# Mutational analysis of a minibinder against an actinomycete nitroreductase

The target is a nitroreductase from Actinomycetes, possibly a single domain of the full protein. Its binding site is largely hydrophobic, running from an aromatic patch along a helical face to a stretch of nonpolar side chains. The binder is a helical miniprotein of 67 residues. All structures here are computed, and each mutant is judged by its predicted interface, with no affinity measured.

Target sequence: MPVISAQTFRKGAGMSTKDHPNNAPGIPMVYPTWFENFQVKYVNPALKPIARFLPGTGTIEHRGRTSGKPYKTIVTAYRNGNVLAVALGHGKTDWVKNVLAAGQADLHFARKVVHITNPRILPAGSDGTGLPWLVRLQLRRMAVLVSDIA

Starting binder sequence: SEEDLSEILKSPSMRKFMKKKMKELMEALKEYHELDKKGGSEEEKKKVLKRIALYLLIIKFYMINLN

Predicted structure:
Amino acid sequence: MPVISAQTFRKGAGMSTKDHPNNAPGIPMVYPTWFENFQVKYVNPALKPIARFLPGTGTIEHRGRTSGKPYKTIVTAYRNGNVLAVALGHGKTDWVKNVLAAGQADLHFARKVVHITNPRILPAGSDGTGLPWLVRLQLRRMAVLVSDIA
Amino acid sequence: SEEDLSEILKSPSMRKFMKKKMKELMEALKEYHELDKKGGSEEEKKKVLKRIALYLLIIKFYMINLN
């Protein structure tokens, strides 16, 4: 399928986010699954080459916990001093699990490579004291992965 | 109520508006890559990047409120 319209995506949305395996306690899957499919199939391939130039967009490098295979995932990231926050609109996905297990990752963000350590979850509903206002607004509905910038 | 807001956001007019924004995002992404390929100016590229960022923001906020 070379082109998928928004109407087609709505028809293809089958699984409720409540039942999705990425929907975890404190880390809800907020975005619908058809939107994730649209992003993966159409948006991300066009966005990956330019993500480093986009405000709020980064590319996190991670490895499979069992396979060791390298992956790159487009993320929404916010920096405040030596802290980096990543919004988790798709729930506790494999990249989140990979980064938590590794305890560190490289993130291509703001035209730089940023090394992050000490990843930890702020669950949805946290007040996010000390984080940027856009992160605090998103924390009303979604979890955030917080890390230290090395 | 949140159920009422959810039904408004799923309305035909909101679906049409968001379908248009998704289409505009894909067109802007294509426009950027064409500019980069032909060596377009930094000013032209920055204008397109701002549009991409705006469309992403709008779409994300819409999707947050669908659930």

Binder helix 2 initially lies along target W34, F38, Y42, V43, A46, L47 and I50. Helix 3 runs from target F53 and L54, past F35, to Y31 and R141. All mutations are in the binder, and each mutant is compared with the template, meaning the best design up to that point.

## The end of helix 3

I64V leaves computed binding about the same. In the template, I64 packs against target Y31, R141 and M142. The smaller valine keeps Y31 and M142 but no longer reaches R141, at little apparent cost. The template is unchanged.

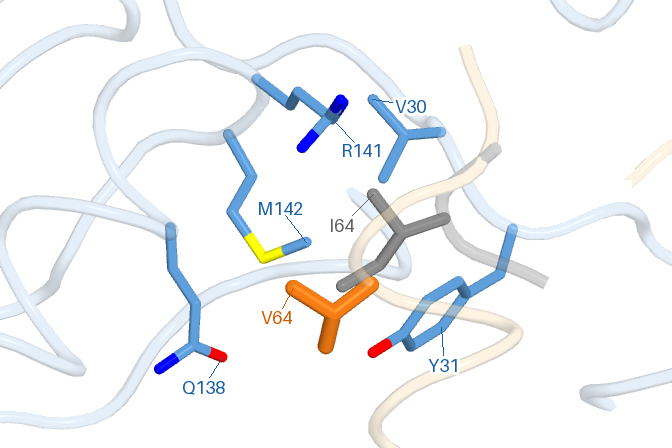
I64V is shown with target Y31, R141 and M142, with the old side chain gray, the new one orange and target residues blue. Dashes in these pictures mark polar contacts in a single prediction; the text goes by what most predictions agree on, which may be fewer bonds.

F61L is predicted to be harmless. Binder F61 rests on target L137, which leucine only grazes, suggesting that this contact contributes little. The template keeps F61.

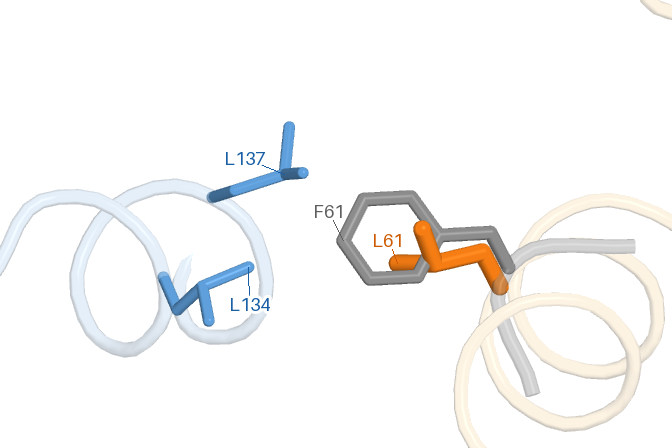
F61L is shown with target L134 and L137.

K60N makes no appreciable difference to predicted binding. The lysine's hydrogen bond to target T76 is lost, and asparagine lies against target P2 instead. That bond appears dispensable, but the mutation offers no gain and is not kept.

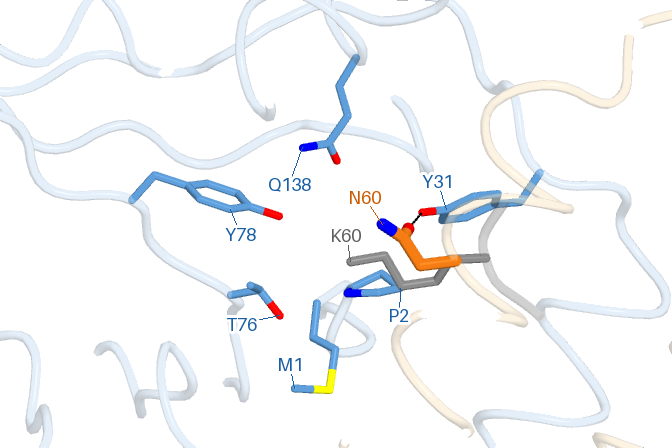
K60N is shown with target P2, Y31 and T76.

## Across helices 2 and 3

The double mutant M22Q/L56Q is a poorer predicted binder. In the template, M22 on helix 2 packs against target W34 and F38, and L56 on helix 3 meets target L47. The mutant cannot be placed reliably on the target. Polar amides probably suit these greasy surfaces badly, although the two effects cannot be separated.

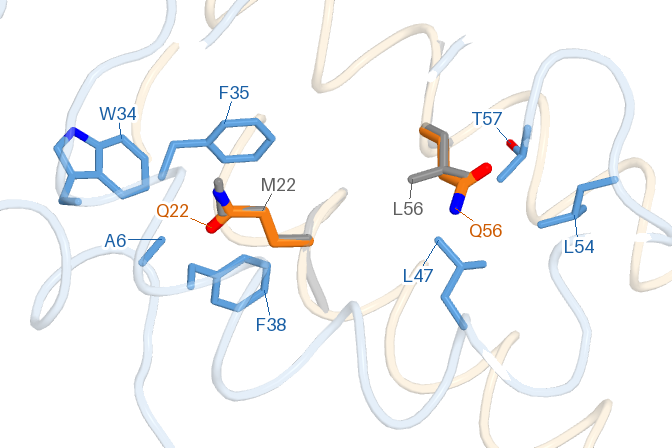
M22Q and L56Q are superposed on the template's pose, with target W34, F38 and L47.

R15K with K46Q is predicted to be tolerated, with binding essentially level. Neither position, on helix 2 and helix 3 respectively, makes a persistent target contact before or after. Binder A53 picks up a contact with target P55, but the template stands.

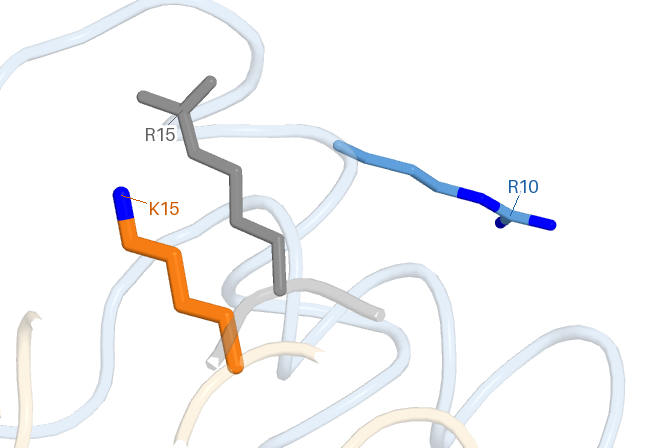
R15K is shown with target R10.

With K60Y, computed binding goes down. The template's lysine hydrogen-bonds to target T76, whereas the mutant has no dependable pose. Since asparagine gives up the same bond harmlessly, the bulky, rigid ring is the likelier problem.

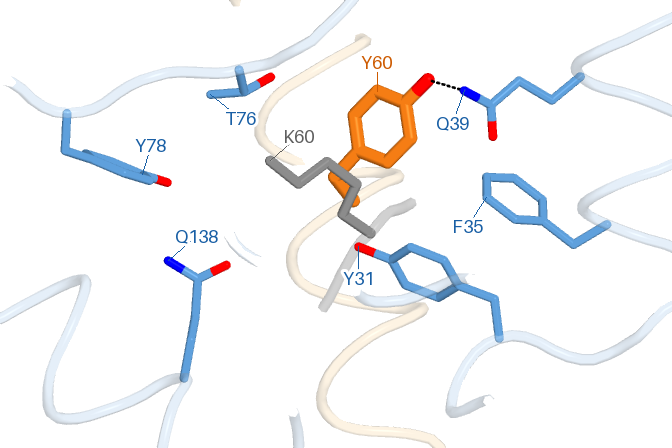
K60Y is shown with target Y31, F35 and T76.

## Helix 3 at the aromatic patch

M63A together with I64M is predicted to be advantageous. Alanine keeps the contacts of M63 with target Y31, W34 and F35, losing P32. M64 retains those of isoleucine, adds target Q138 and forms a backbone hydrogen bond to R141. Binder L25, K60 and Y62 also gain packing against target F38, F35 and W34, respectively. A small residue beside a long, flexible one may let the helix settle more snugly, though neither mutation can be credited alone. Both enter the template.

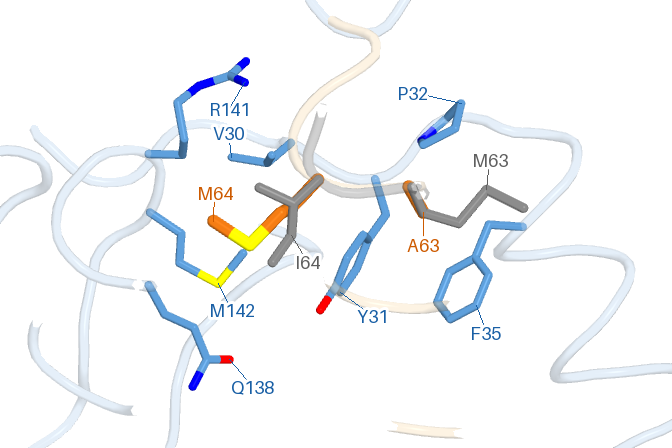
M63A and I64M are shown with target Y31, F35, Q138, R141 and M142.

Combining K60R and M64F gives a poorer predicted binder. Arginine only brushes target Y31, F35 and T76, where lysine packed and hydrogen-bonded. Phenylalanine keeps most of methionine's contacts but loses target Y31, and the hydrogen bond from binder N65 to target R141 also disappears. Added bulk at either position may unseat this end of the helix, and neither mutation is retained.

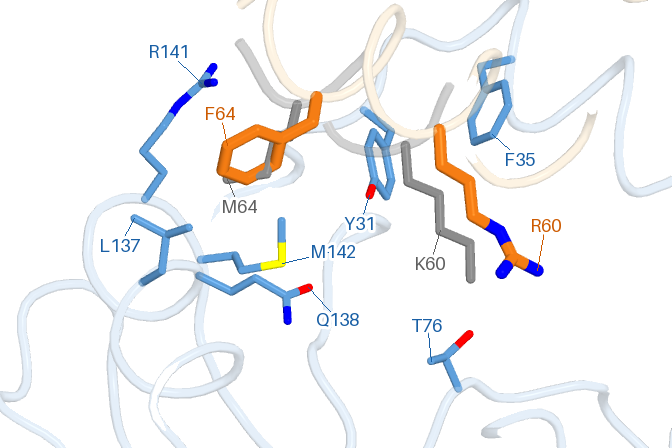
K60R and M64F are shown with target Y31, F35, T76 and R141.

## Helix 2 and its neighbours

Computed binding drops sharply with M22S. Methionine spans target W34 and F38, and with serine no convincing pose is found. This single mutation shows that position 22 matters in the model, probably because a short, polar side chain cannot cover the aromatic rings.

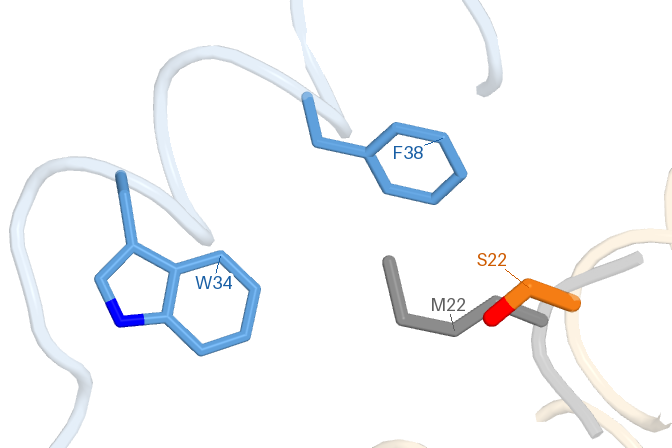
M22S is shown with target W34 and F38.

The pair L29Q/A53L is predicted to be severely damaging. In the template, L29 packs on target A46 and L47, while A53 on helix 3 sits at the fringe of target L54 and P55. The mutant's placement is uncertain. Glutamine may bring polarity into a hydrophobic contact, leucine may crowd the interface, or both.

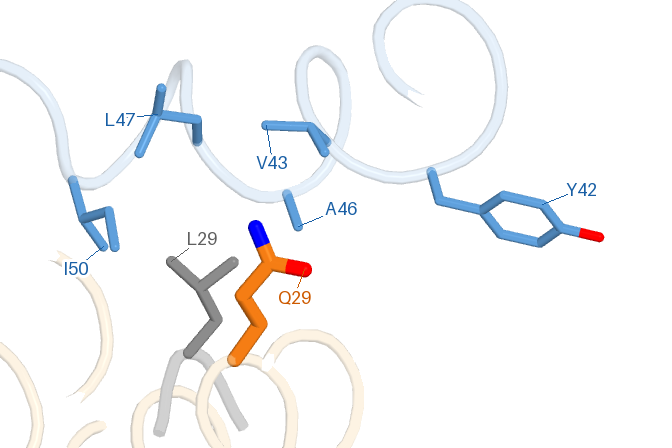
L29Q is shown with target V43, A46 and L47.

L29V with M64D makes a far poorer predicted binder. No reliable pose remains to show what replaces the contacts of L29 with target A46 and L47, or of M64 around target Y31 and M142. Valine shortens the reach of position 29, and aspartate puts a charge on a partly nonpolar surface. Either could explain the loss, and the nearby target R141 evidently does not rescue the pair.

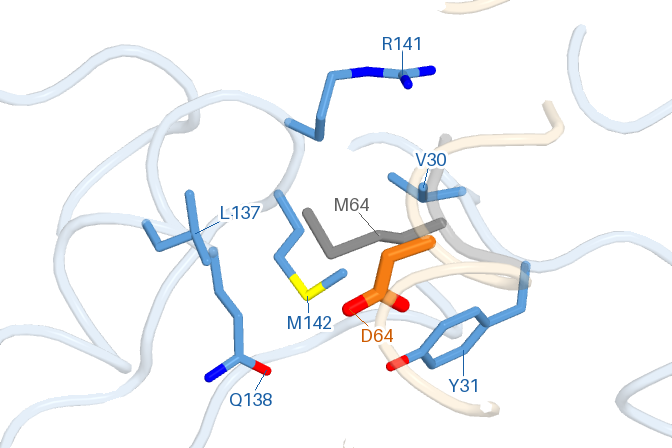
L29V/M64D is superposed on the template's pose, showing M64D with target Y31, R141 and M142.

M26L is predicted to be helpful. Methionine packs on target F38 and Y42 in the template, and leucine keeps both while adding V43 and the target's N-terminal M1 and P2. Its branched shape may fit this helical face better. The gain comes despite the loss of a salt bridge between binder E2 and target R140, and a new approach of binder R15 to the like-charged target R10. L26 is carried forward.

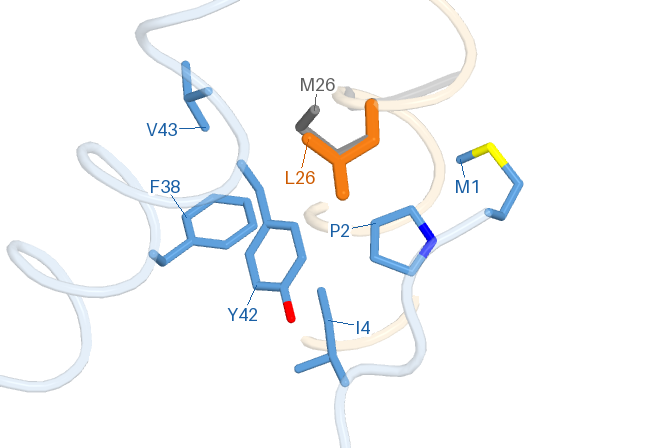
M26L is shown with target M1, P2, F38, Y42 and V43, with the old binder superposed on the new pose.

## Around target Y31 and W34

In this template, K60N is predicted to be harmless. Lysine here packs on target Y31 and F35, whereas asparagine makes only glancing contact with them and with Q39. Binder A63 and M64 gain packing, while K19 and M22 lose contacts near the target's N-terminus. These shifts may offset one another, and K60 stays.

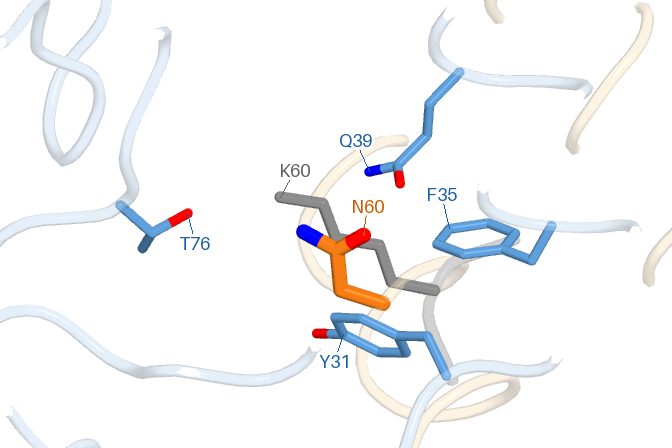
K60N is shown with target Y31, F35, Q39 and T76.

Computed binding goes up with Y62W. Both residues pack against target W34, but the larger indole plausibly covers more of it. Nearby, binder A63 gains contact with target Y31, M64 with M142, and L66 with P32, although a few contacts are lost, including that of binder L25 with target F38. W62 joins the template.

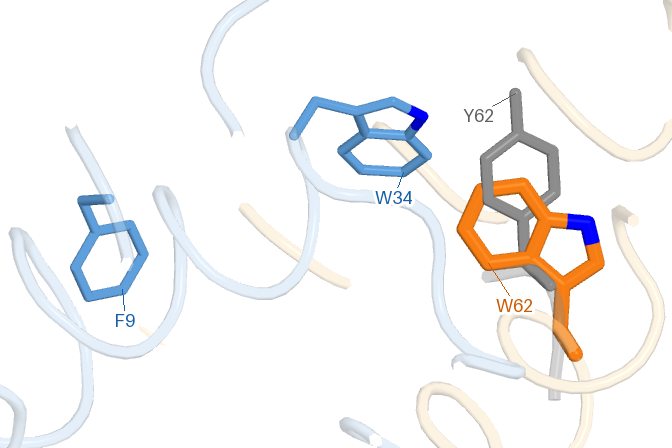
Y62W is shown with target F9 and W34.

M22K combined with L56I is predicted to be very harmful. Lysine still touches target F38 but loses W34, while isoleucine keeps leucine's contact with target L47. The charged residue is the stronger suspect, given the result with serine, but a cost from L56I is not excluded.

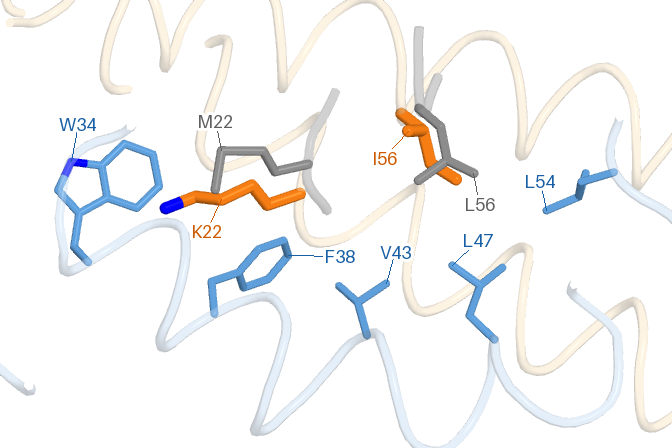
M22K and L56I are shown with target W34, F38 and L47.

With A63M and M64A, computed binding falls steeply. M63 adds target P32 and W34 to alanine's contacts, but A64 retains only Y31, losing R141 and M142. Binder W62 and L66 both lose their packing on target W34. The larger residue at 63 may displace these neighbours while the smaller one at 64 leaves a gap, so the order of small and large side chains seems to matter.

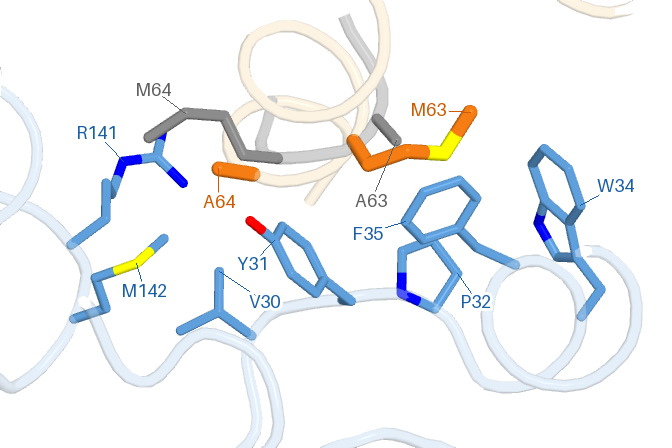
A63M and M64A are shown with target Y31, W34, R141 and M142.

## Near target V43 and F53

The L25Y/L49R mutant is a much poorer predicted binder. Tyrosine preserves the contact of L25 with target V43. Arginine keeps that of L49 with target F53 and adds L54, but brings its positive charge close to target R111. Binder L56 loses target L47, and a new salt bridge from binder E42 to R111 does not make up the deficit. Charge repulsion is a plausible cause, though the bulk of tyrosine may contribute.

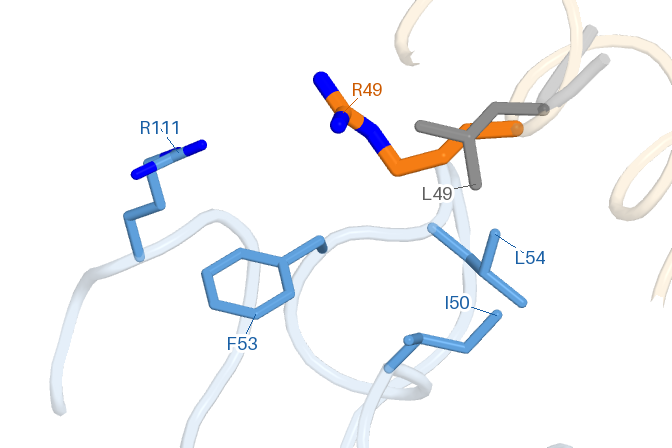
L49R is shown with target F53, L54 and R111.

## The resulting interface

The best design carries M26L, Y62W, M63A and I64M. It is a far better predicted binder than the starting design, and its interface is modelled with confidence.

Final binder sequence: SEEDLSEILKSPSMRKFMKKKMKELLEALKEYHELDKKGGSEEEKKKVLKRIALYLLIIKFWAMNLN

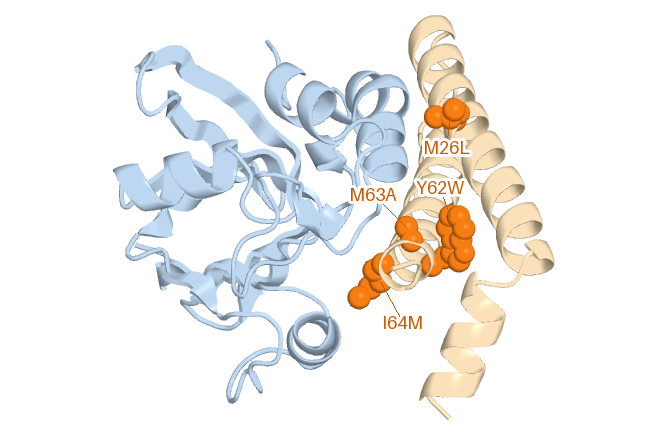
The final complex is shown with the target pale blue, the binder pale orange and the side chains that differ from the start as orange spheres.

The predictions favor continuous hydrophobic cover of the target's helical face. On binder helix 2, this means methionine at 22 against target W34 and F38, and leucine at 26 against F38, Y42 and V43. Binder L25, L29, L49 and L56 extend the cover over target V43, L47 and F53, although these positions are varied only in double mutants.

At the end of helix 3, the favored arrangement is tryptophan at 62 on target W34, alanine at 63 against Y31 and F35, and methionine at 64 reaching R141 and M142. Binder position 60 accepts lysine or asparagine, and positions 15, 46 and 61 tolerate the substitutions tried.

The predictions argue against a small polar residue at binder position 22 and tyrosine at 60. Less certainly, because the evidence comes from paired mutations, they disfavor polar or charged residues at 29, 56 and 64, a positive charge at 49 near target R111, and exchanging the small and large side chains at 63 and 64.